# Reading an interface: minibinder variants against alkyl hydroperoxide reductase E

Our target was alkyl hydroperoxide reductase E from Micrococcales.

Target sequence: MALENDTQAPDFELPNQFGEPVRLSDFRGRKAVALVFFPLAFSGTCTGELCELRDNLSIFEDAEVELIGVSVDSKWALRAWSETQGYGFQLLADFWPHGAVAKDYGVFLDERGFANRATFVIDEDGVIRASFISAPGEARPLAAYRTALEQLAARRALSN

Starting binder: SEEEELEALLLLEELGVGKIKKASEKEMEEVKSNLRTLFRKLRKMRPEITDEDIRELVQHQVDYFITLYNVDENW

In silico complex, binder last:
């Protein structure tokens, strides 16, 4: 079952598409994270989703949110895909142990062997403040990202 | 090159791209095009990645496409 809002996001360390280690906890005290799980690199639905994010990256930049994609693909496949499509954000390889991070977030589809289309917006303290999920064949709409970023902004305002 | 295109085509058939039975003609062409792009990109990453590694990575992607299109329901 997917993790609930107002819970601490599980920490992890995964290589990005360039082989560099990325830890969720490296963002503590610095930046919020939009963690975008997706099924499979090079698929049509995933490509359409991430191209839309690429084309609207400013909504994350303006909110001081690091956009990060995660799938069970190897770093090699993720690099090939990101270079083909021009994705300017990090993609993390939840390749080994297979889908372990997706399992920790409760979004791994055991019968399919990959993650569902789940997004978690995680604040600077590591707390999940918004999330949304689409079925594997249904793209997440940009409006859902905007709504989640508005929820983060509202929580940030309460902390000030 | 023509040799690389033939190699990619033969590899995809060998790895079972034909087992994708529930994809439309348009979807199948997209899958094949995307897999050939993956193969070409991986070959450019040699020698850091071996030809055996490339084969396994492309097989992994073929297997996921088979799962993606051939599952009758999401439960």
């Amino acid at each position: 079952m997917a993790l609930e809002n107002d819970t601490q996001a599980p920490d992890f360390e995964l290589p990005n598409q360039f082989g560099e280690p990325v830890r969720l906890s490296d963002f503590r005290g610095r930046k919020a994270v939009a963690l975008v799980f997706f099924p499979l690199a090079f698929s049509g639905t995933c490509t359409g989703e991430l191209c839309e994010l690429r084309d609207n990256l400013s909504i994350f930049e303006d909110a001081e949110v690091e956009l990060i994609g995660v799938s069970v693909d190897s770093k090699w496949a993720l690099r090939a895909w990101s270079e083909t499509q021009g994705y300017g954000f990090q993609l993390l390889a939840d390749f080994w142990p297979h889908g372990a991070v997706a399992k920790d977030y409760g979004v791994f589809l055991d019968e399919r062997g990959f993650a569902n289309r789940a997004t978690f917006v995680i604040d600077e303290d590591g707390v999940i403040r918004a999330s949304f999920i689409s079925a594997p064949g249904e793209a997440r709409p940009l409006a859902a990202y905007r709504t989640a970023l508005e929820q983060l902004a509202a929580r940030r305002a309460l902390s000030n | 090159s023509e040799e690389e295109e033939l190699e990619a085509l033969l590899l995809l058939e060998e790895l079972g791209v034909g087992k994708i039975k529930k994809a439309s003609e348009k979807e199948m062409e997209e899958v094949k095009s995307n897999l050939r792009t993956l193969f070409r990109k991986l070959r450019k990453m040699r020698p850091e990645i071996t030809d055996e590694d490339i084969r396994e990575l492309v097989q992994h992607q073929v297997d996921y496409f088979i799962t993606l299109y051939n599952v009758d329901e999401n439960w």

Every structure and binding outcome here came from computation, and none was measured.

## N to M at position 34, Y to M at 64, T to D at 67, W to R at 75

We began with four substitutions together. The starting binder had no reliable placement on the target, so the old residues had no contacts we could trust.

Predicted binding was about the same, and the start remained the running best. In the model, M34 lay against target F42 and S43, M64 met target L40 and F114, and D67 made a backbone hydrogen bond to target R112. R75 found no lasting partner. These contacts did not explain the lack of gain.

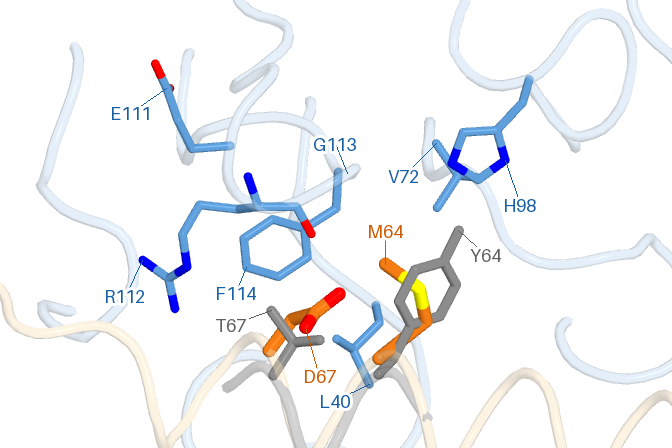
Y to M at position 64 and T to D at 67 near target L40, R112 and F114, with old side chains gray, new ones orange and target residues blue. The close-ups each come from a single predicted structure, whose polar contacts are dashed; only those that persist from model to model count as bonds in the text.

## Y to L at position 64

This mutant changed only Y64, in the binder's third helix, again with no dependable old contacts to consult.

Predicted binding was far stronger, and this became the running best. L64 nestled against target L40, V72 and F114. Think of those as a hydrophobic pocket: leucine probably fitted where the larger, hydroxyl-tipped tyrosine could not.

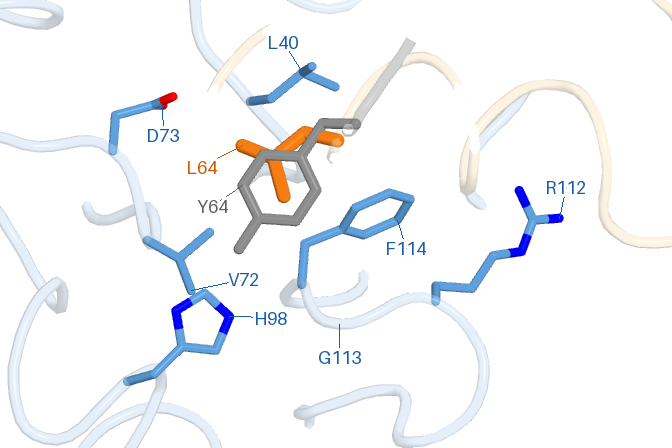
Y to L at position 64, with target L40, V72 and F114.

## N to L at position 34, H to V at 60, Q to F at 61, L to M at 64

Now we had contacts to follow. Binder N34 touched target F42 and hydrogen-bonded to its backbone, while H60 rested on target F95. Q61 hydrogen-bonded to target D73 and the A41 backbone, and L64 occupied the pocket.

The mutant underperformed badly in silico and could not be placed with confidence. Lost hydrogen bonds may have contributed, but we could not blame any single substitution.

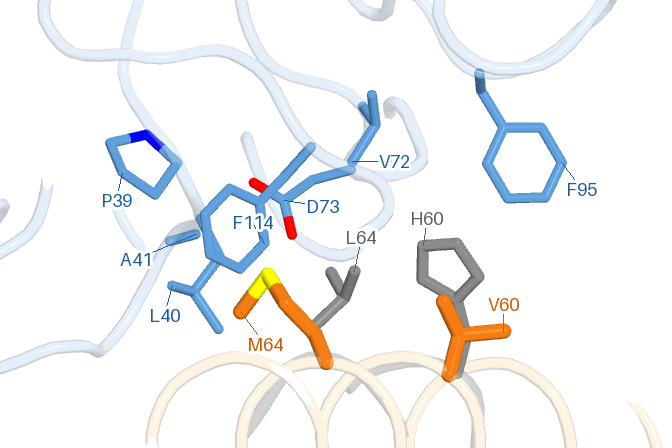
L to M at position 64 and H to V at 60, overlaid on the earlier pose near target L40, V72, F95 and F114.

## R to K at position 55, H to E at 60, L to Y at 68, V to F at 71

In the running best, R55 had no consistent partner, H60 touched target F95, and V71 touched target R112. Binder L68 leaned on target F114 and made a backbone hydrogen bond to R112.

This was expected to be a much weaker binder. K55, E60 and F71 behaved like their predecessors. Y68 kept the old contacts, reached target P39, L40 and P136, and hydrogen-bonded to target R117 and the P136 backbone. But notice that binder L64 lost target F114. Perhaps the tyrosine gained its contacts at the pocket's expense, though the other substitutions could also have mattered.

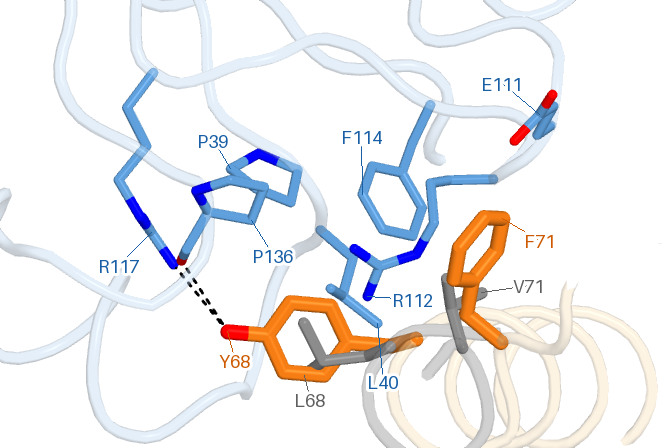
L to Y at position 68 and V to F at 71, with target R112, F114, R117 and P136.

## K to N at position 41

Over in the binder's second helix, K41 lay along target A80 and T84. Here it became asparagine.

Predicted binding was weaker, so lysine stayed. N41 still touched target A80, but traded packing on T84 for a hydrogen bond. Lysine's long hydrocarbon stem may have been worth more than a bond that had to compete with water.

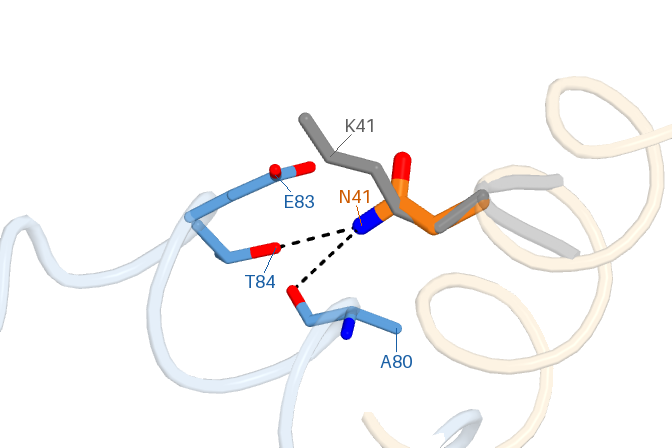
K to N at position 41, beside target A80, E83 and T84.

## L to F at position 38, E to N at 48, L to M at 64, F to Y at 65

Binder L38 contacted target F42 and A77, and E48 formed a salt bridge with target R79. L64 sat in its pocket, while neighboring F65 covered target L40, F42 and S43.

Together, the substitutions were expected to hurt severely. No trustworthy arrangement emerged. Crowding near target F42 or losing the salt bridge could have been responsible, as could the methionine.

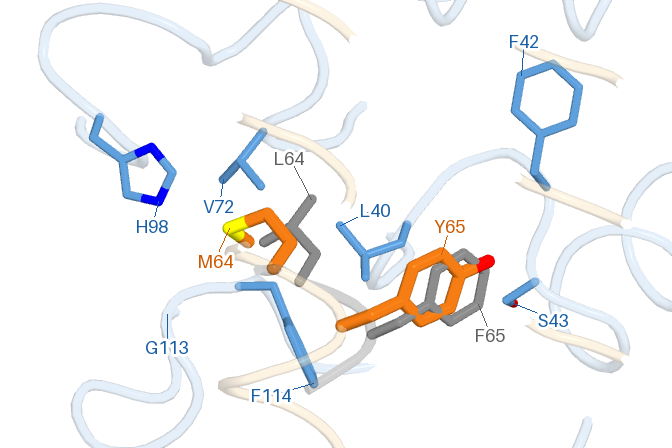
L to M at position 64 and F to Y at 65, with target L40, F42, S43 and F114.

## Q to R at position 61

Recall that binder Q61 hydrogen-bonded to target D73 and the A41 backbone. This mutant put a longer, positive side chain there.

Predicted binding was much weaker, and the binder's placement became uncertain. You might have imagined a salt bridge to target D73, but the space was probably too tight for arginine's bulky, charged tip.

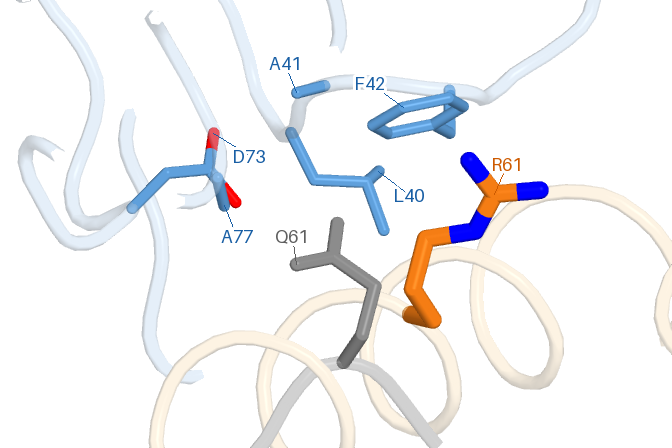
Q to R at position 61, overlaid on the earlier pose near target A41, F42 and D73.

## I to R at position 49

Arginine next replaced I49, a binder loop residue that rested against target W76.

The mutant underperformed by a wide margin in silico. R49 still touched that tryptophan, but binder E48 lost its salt bridge to target R79. The added positive charge may have competed for the glutamate or shifted the loop.

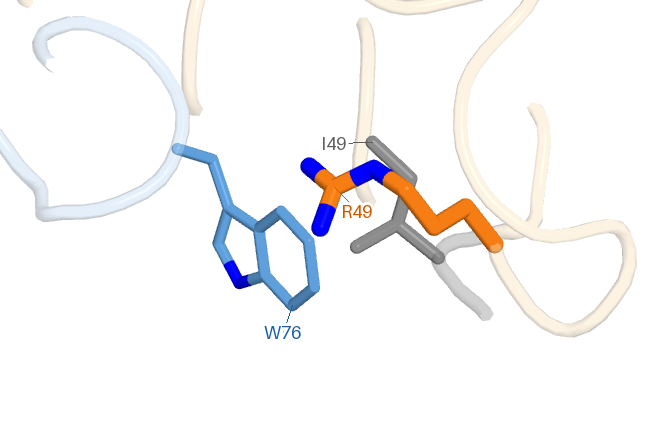
I to R at position 49, beside target W76.

## H to L at position 60

Binder H60, which lay against target F95, became leucine.

This substitution was expected to hurt, and it was dropped. L60 kept the F95 contact, yet binder L64 lost target V72 and F114. Histidine apparently helped seat the third helix so that the leucine one turn away could fill its pocket.

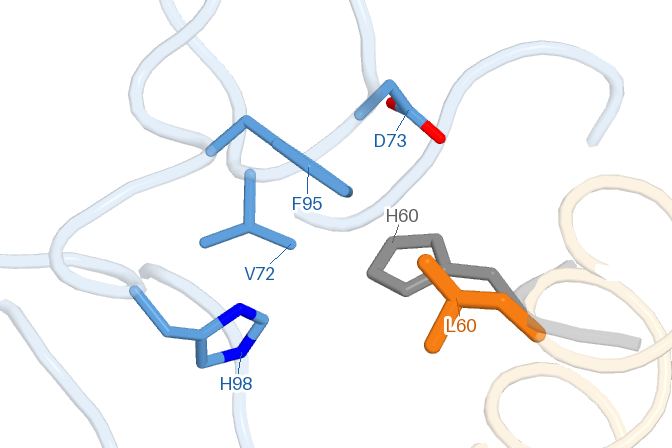
H to L at position 60, with target V72, F95 and H98.

## V to Y at position 71

In the loop after the binder's third helix, V71 touched target R112. This mutant carried tyrosine instead.

It outperformed the running best in silico and took its place. Y71 kept the same partner, and binder L68 gained a contact with target L40. A broad ring plausibly gave the arginine more surface to lie on. Phenylalanine had appeared here earlier, but its companion substitutions could have masked any benefit.

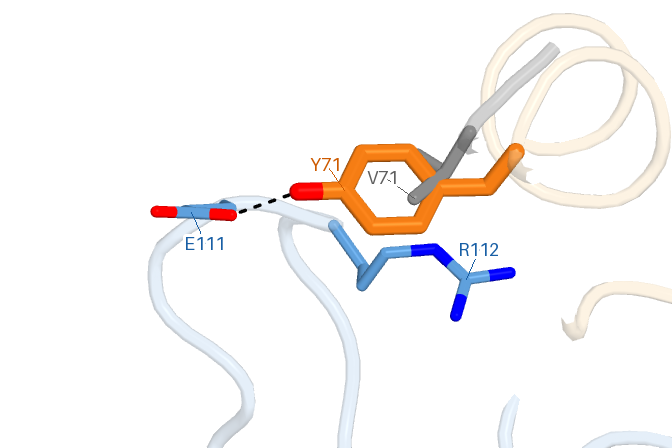
V to Y at position 71, with target E111 and R112.

## L to V at position 42

With Y71 carried forward, we came to L42, in the binder's second helix, which pressed against target W76.

With valine there, predicted binding was far weaker. The model no longer settled on a reliable complex. Valine is shorter and less comfortable in helices, so either reach or helix stability may have suffered.

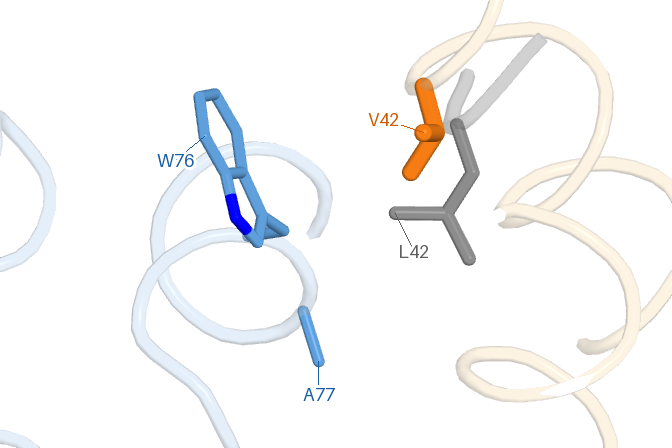
L to V at position 42, near target W76 and A77.

## L to T at position 57, Q to I at 61, T to G at 67, W to Q at 75

Binder L57 touched target W76, and Q61 held its hydrogen bonds to target A41 and D73. T67 both packed against and hydrogen-bonded to target R112, while W75 only grazed target T45, P136 and G137.

The mutant was expected to be a stronger binder, and all four substitutions entered the running best. T57 now met target A77, I61 lay on target F42, G67 kept a backbone hydrogen bond to target R112, and Q75 just brushed target E111. Elsewhere, binder H60 gained target H98, although F65 lost target F42 and L68 lost target L40.

So glutamine's hydrogen bonds were dispensable in this setting. Compact hydrophobic packing may have replaced them, but no mutant separated these four substitutions.

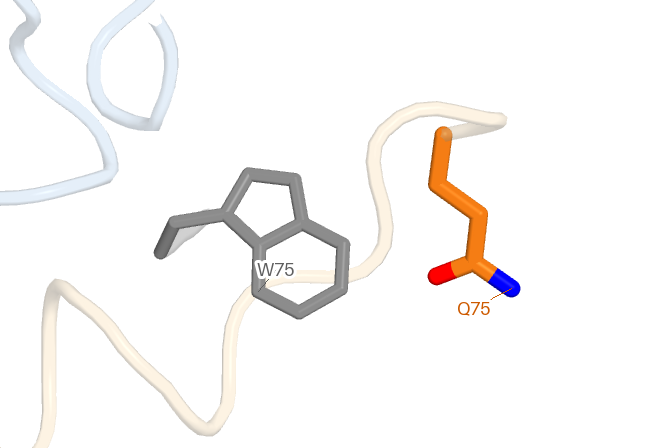
W to Q at position 75, with the old binder overlaid on the new pose and no target residue near enough to draw.

## N to G at position 34, L to M at 42, E to W at 48, Q to H at 75

Binder N34 held target F42 through packing and a hydrogen bond. L42 and E48 both touched target W76, E48 also paired with target R79, and Q75 skimmed target E111.

Predicted binding was much weaker, with no convincing placement. The mutant gave up the side chains behind a hydrogen bond and a salt bridge, and put glycine in a helix. Any of these might have contributed.

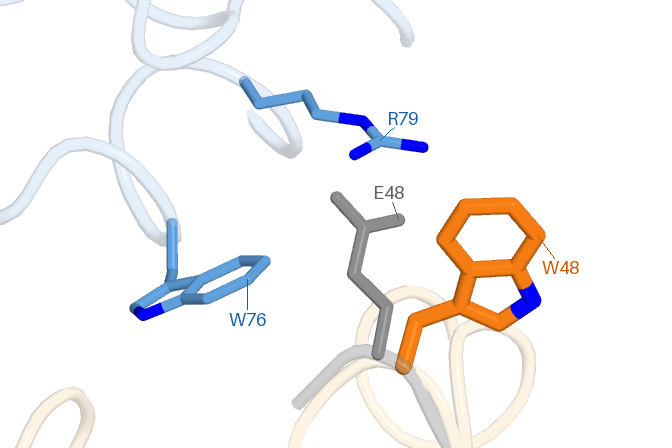
E to W at position 48, overlaid on the earlier pose beside target W76 and R79.

## L to Y at position 64

Here the starting tyrosine returned in place of binder L64, which contacted target L40, V72 and F114.

The reversal was expected to hurt greatly. Like the start, this mutant lacked a dependable bound position, supporting the idea that tyrosine did not fit the pocket.

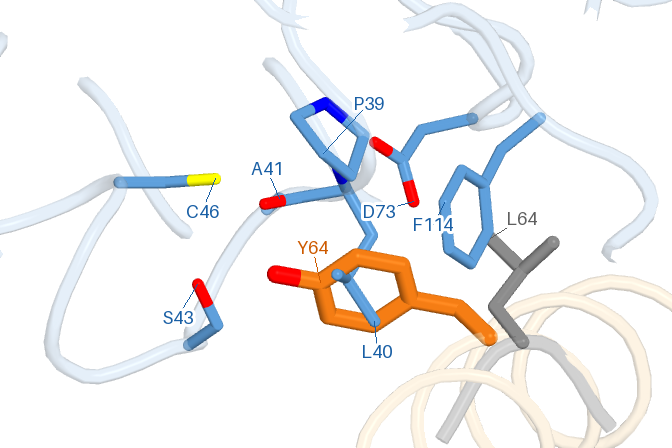
L to Y at position 64, overlaid on the earlier pose near target L40, D73 and F114.

## L to E at position 64

The same pocket leucine then became glutamate, slimmer than tyrosine and negatively charged.

This mutant underperformed heavily in silico, so leucine stayed. E64 touched target L40 and V72 and hydrogen-bonded to H98, but missed F114. The new bond probably could not repay the cost of burying a charge among hydrophobic residues.

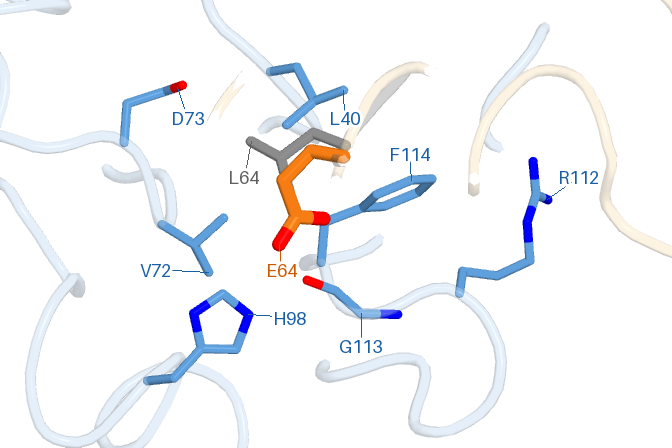
L to E at position 64, with target L40, V72, H98 and F114.

## L to F at position 68

Binder L68 rested on target F114 and made a backbone hydrogen bond to target R112. Phenylalanine enlarged that side chain.

Predicted binding was weaker, and the running best stood. F68 kept both interactions and added target P136, so the contacts alone did not explain the result.

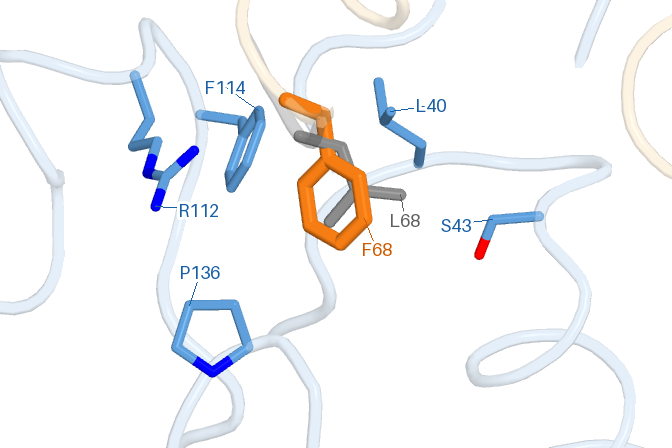
L to F at position 68, with target R112, F114 and P136.

## What this target wanted from a binder

The best design overall came from the twelfth mutant and was predicted to bind far more strongly than the start. It carried L to T at position 57, Q to I at 61, Y to L at 64, T to G at 67, V to Y at 71 and W to Q at 75.

Its sequence: SEEEELEALLLLEELGVGKIKKASEKEMEEVKSNLRTLFRKLRKMRPEITDEDIRETVQHIVDLFIGLYNYDENQ

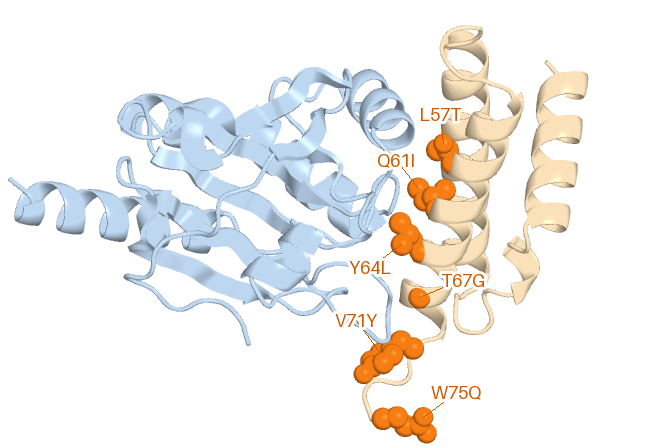
The whole final complex, with the target pale blue, the binder pale orange and side chains that differ from the start as orange spheres.

What should you take away? Above all, the predictions favored leucine at binder position 64, against target L40, V72 and F114. Around it, they preferred histidine at 60 beside target F95 and H98, leucine at 68 on target F114, and tyrosine at 71 against target R112, which also received backbone hydrogen bonds from binder positions 67 and 68.

In the best model, binder N34, T37, L38 and I61 surrounded target F42, while binder F65 covered target L40 and S43. Along the target's helix, the predictions favored hydrophobic binder residues L42 and I49 on W76, an acidic side chain at 48 opposite R79, and lysine's long stem at 41 across A80 and T84.

They disfavored tyrosine or glutamate at binder position 64, arginine at 49 or 61, shorter side chains at 41 or 42, and an aromatic ring at 68. Extra contacts alone were a poor guide: the favored designs kept the pocket leucine fully seated and the salt bridge intact.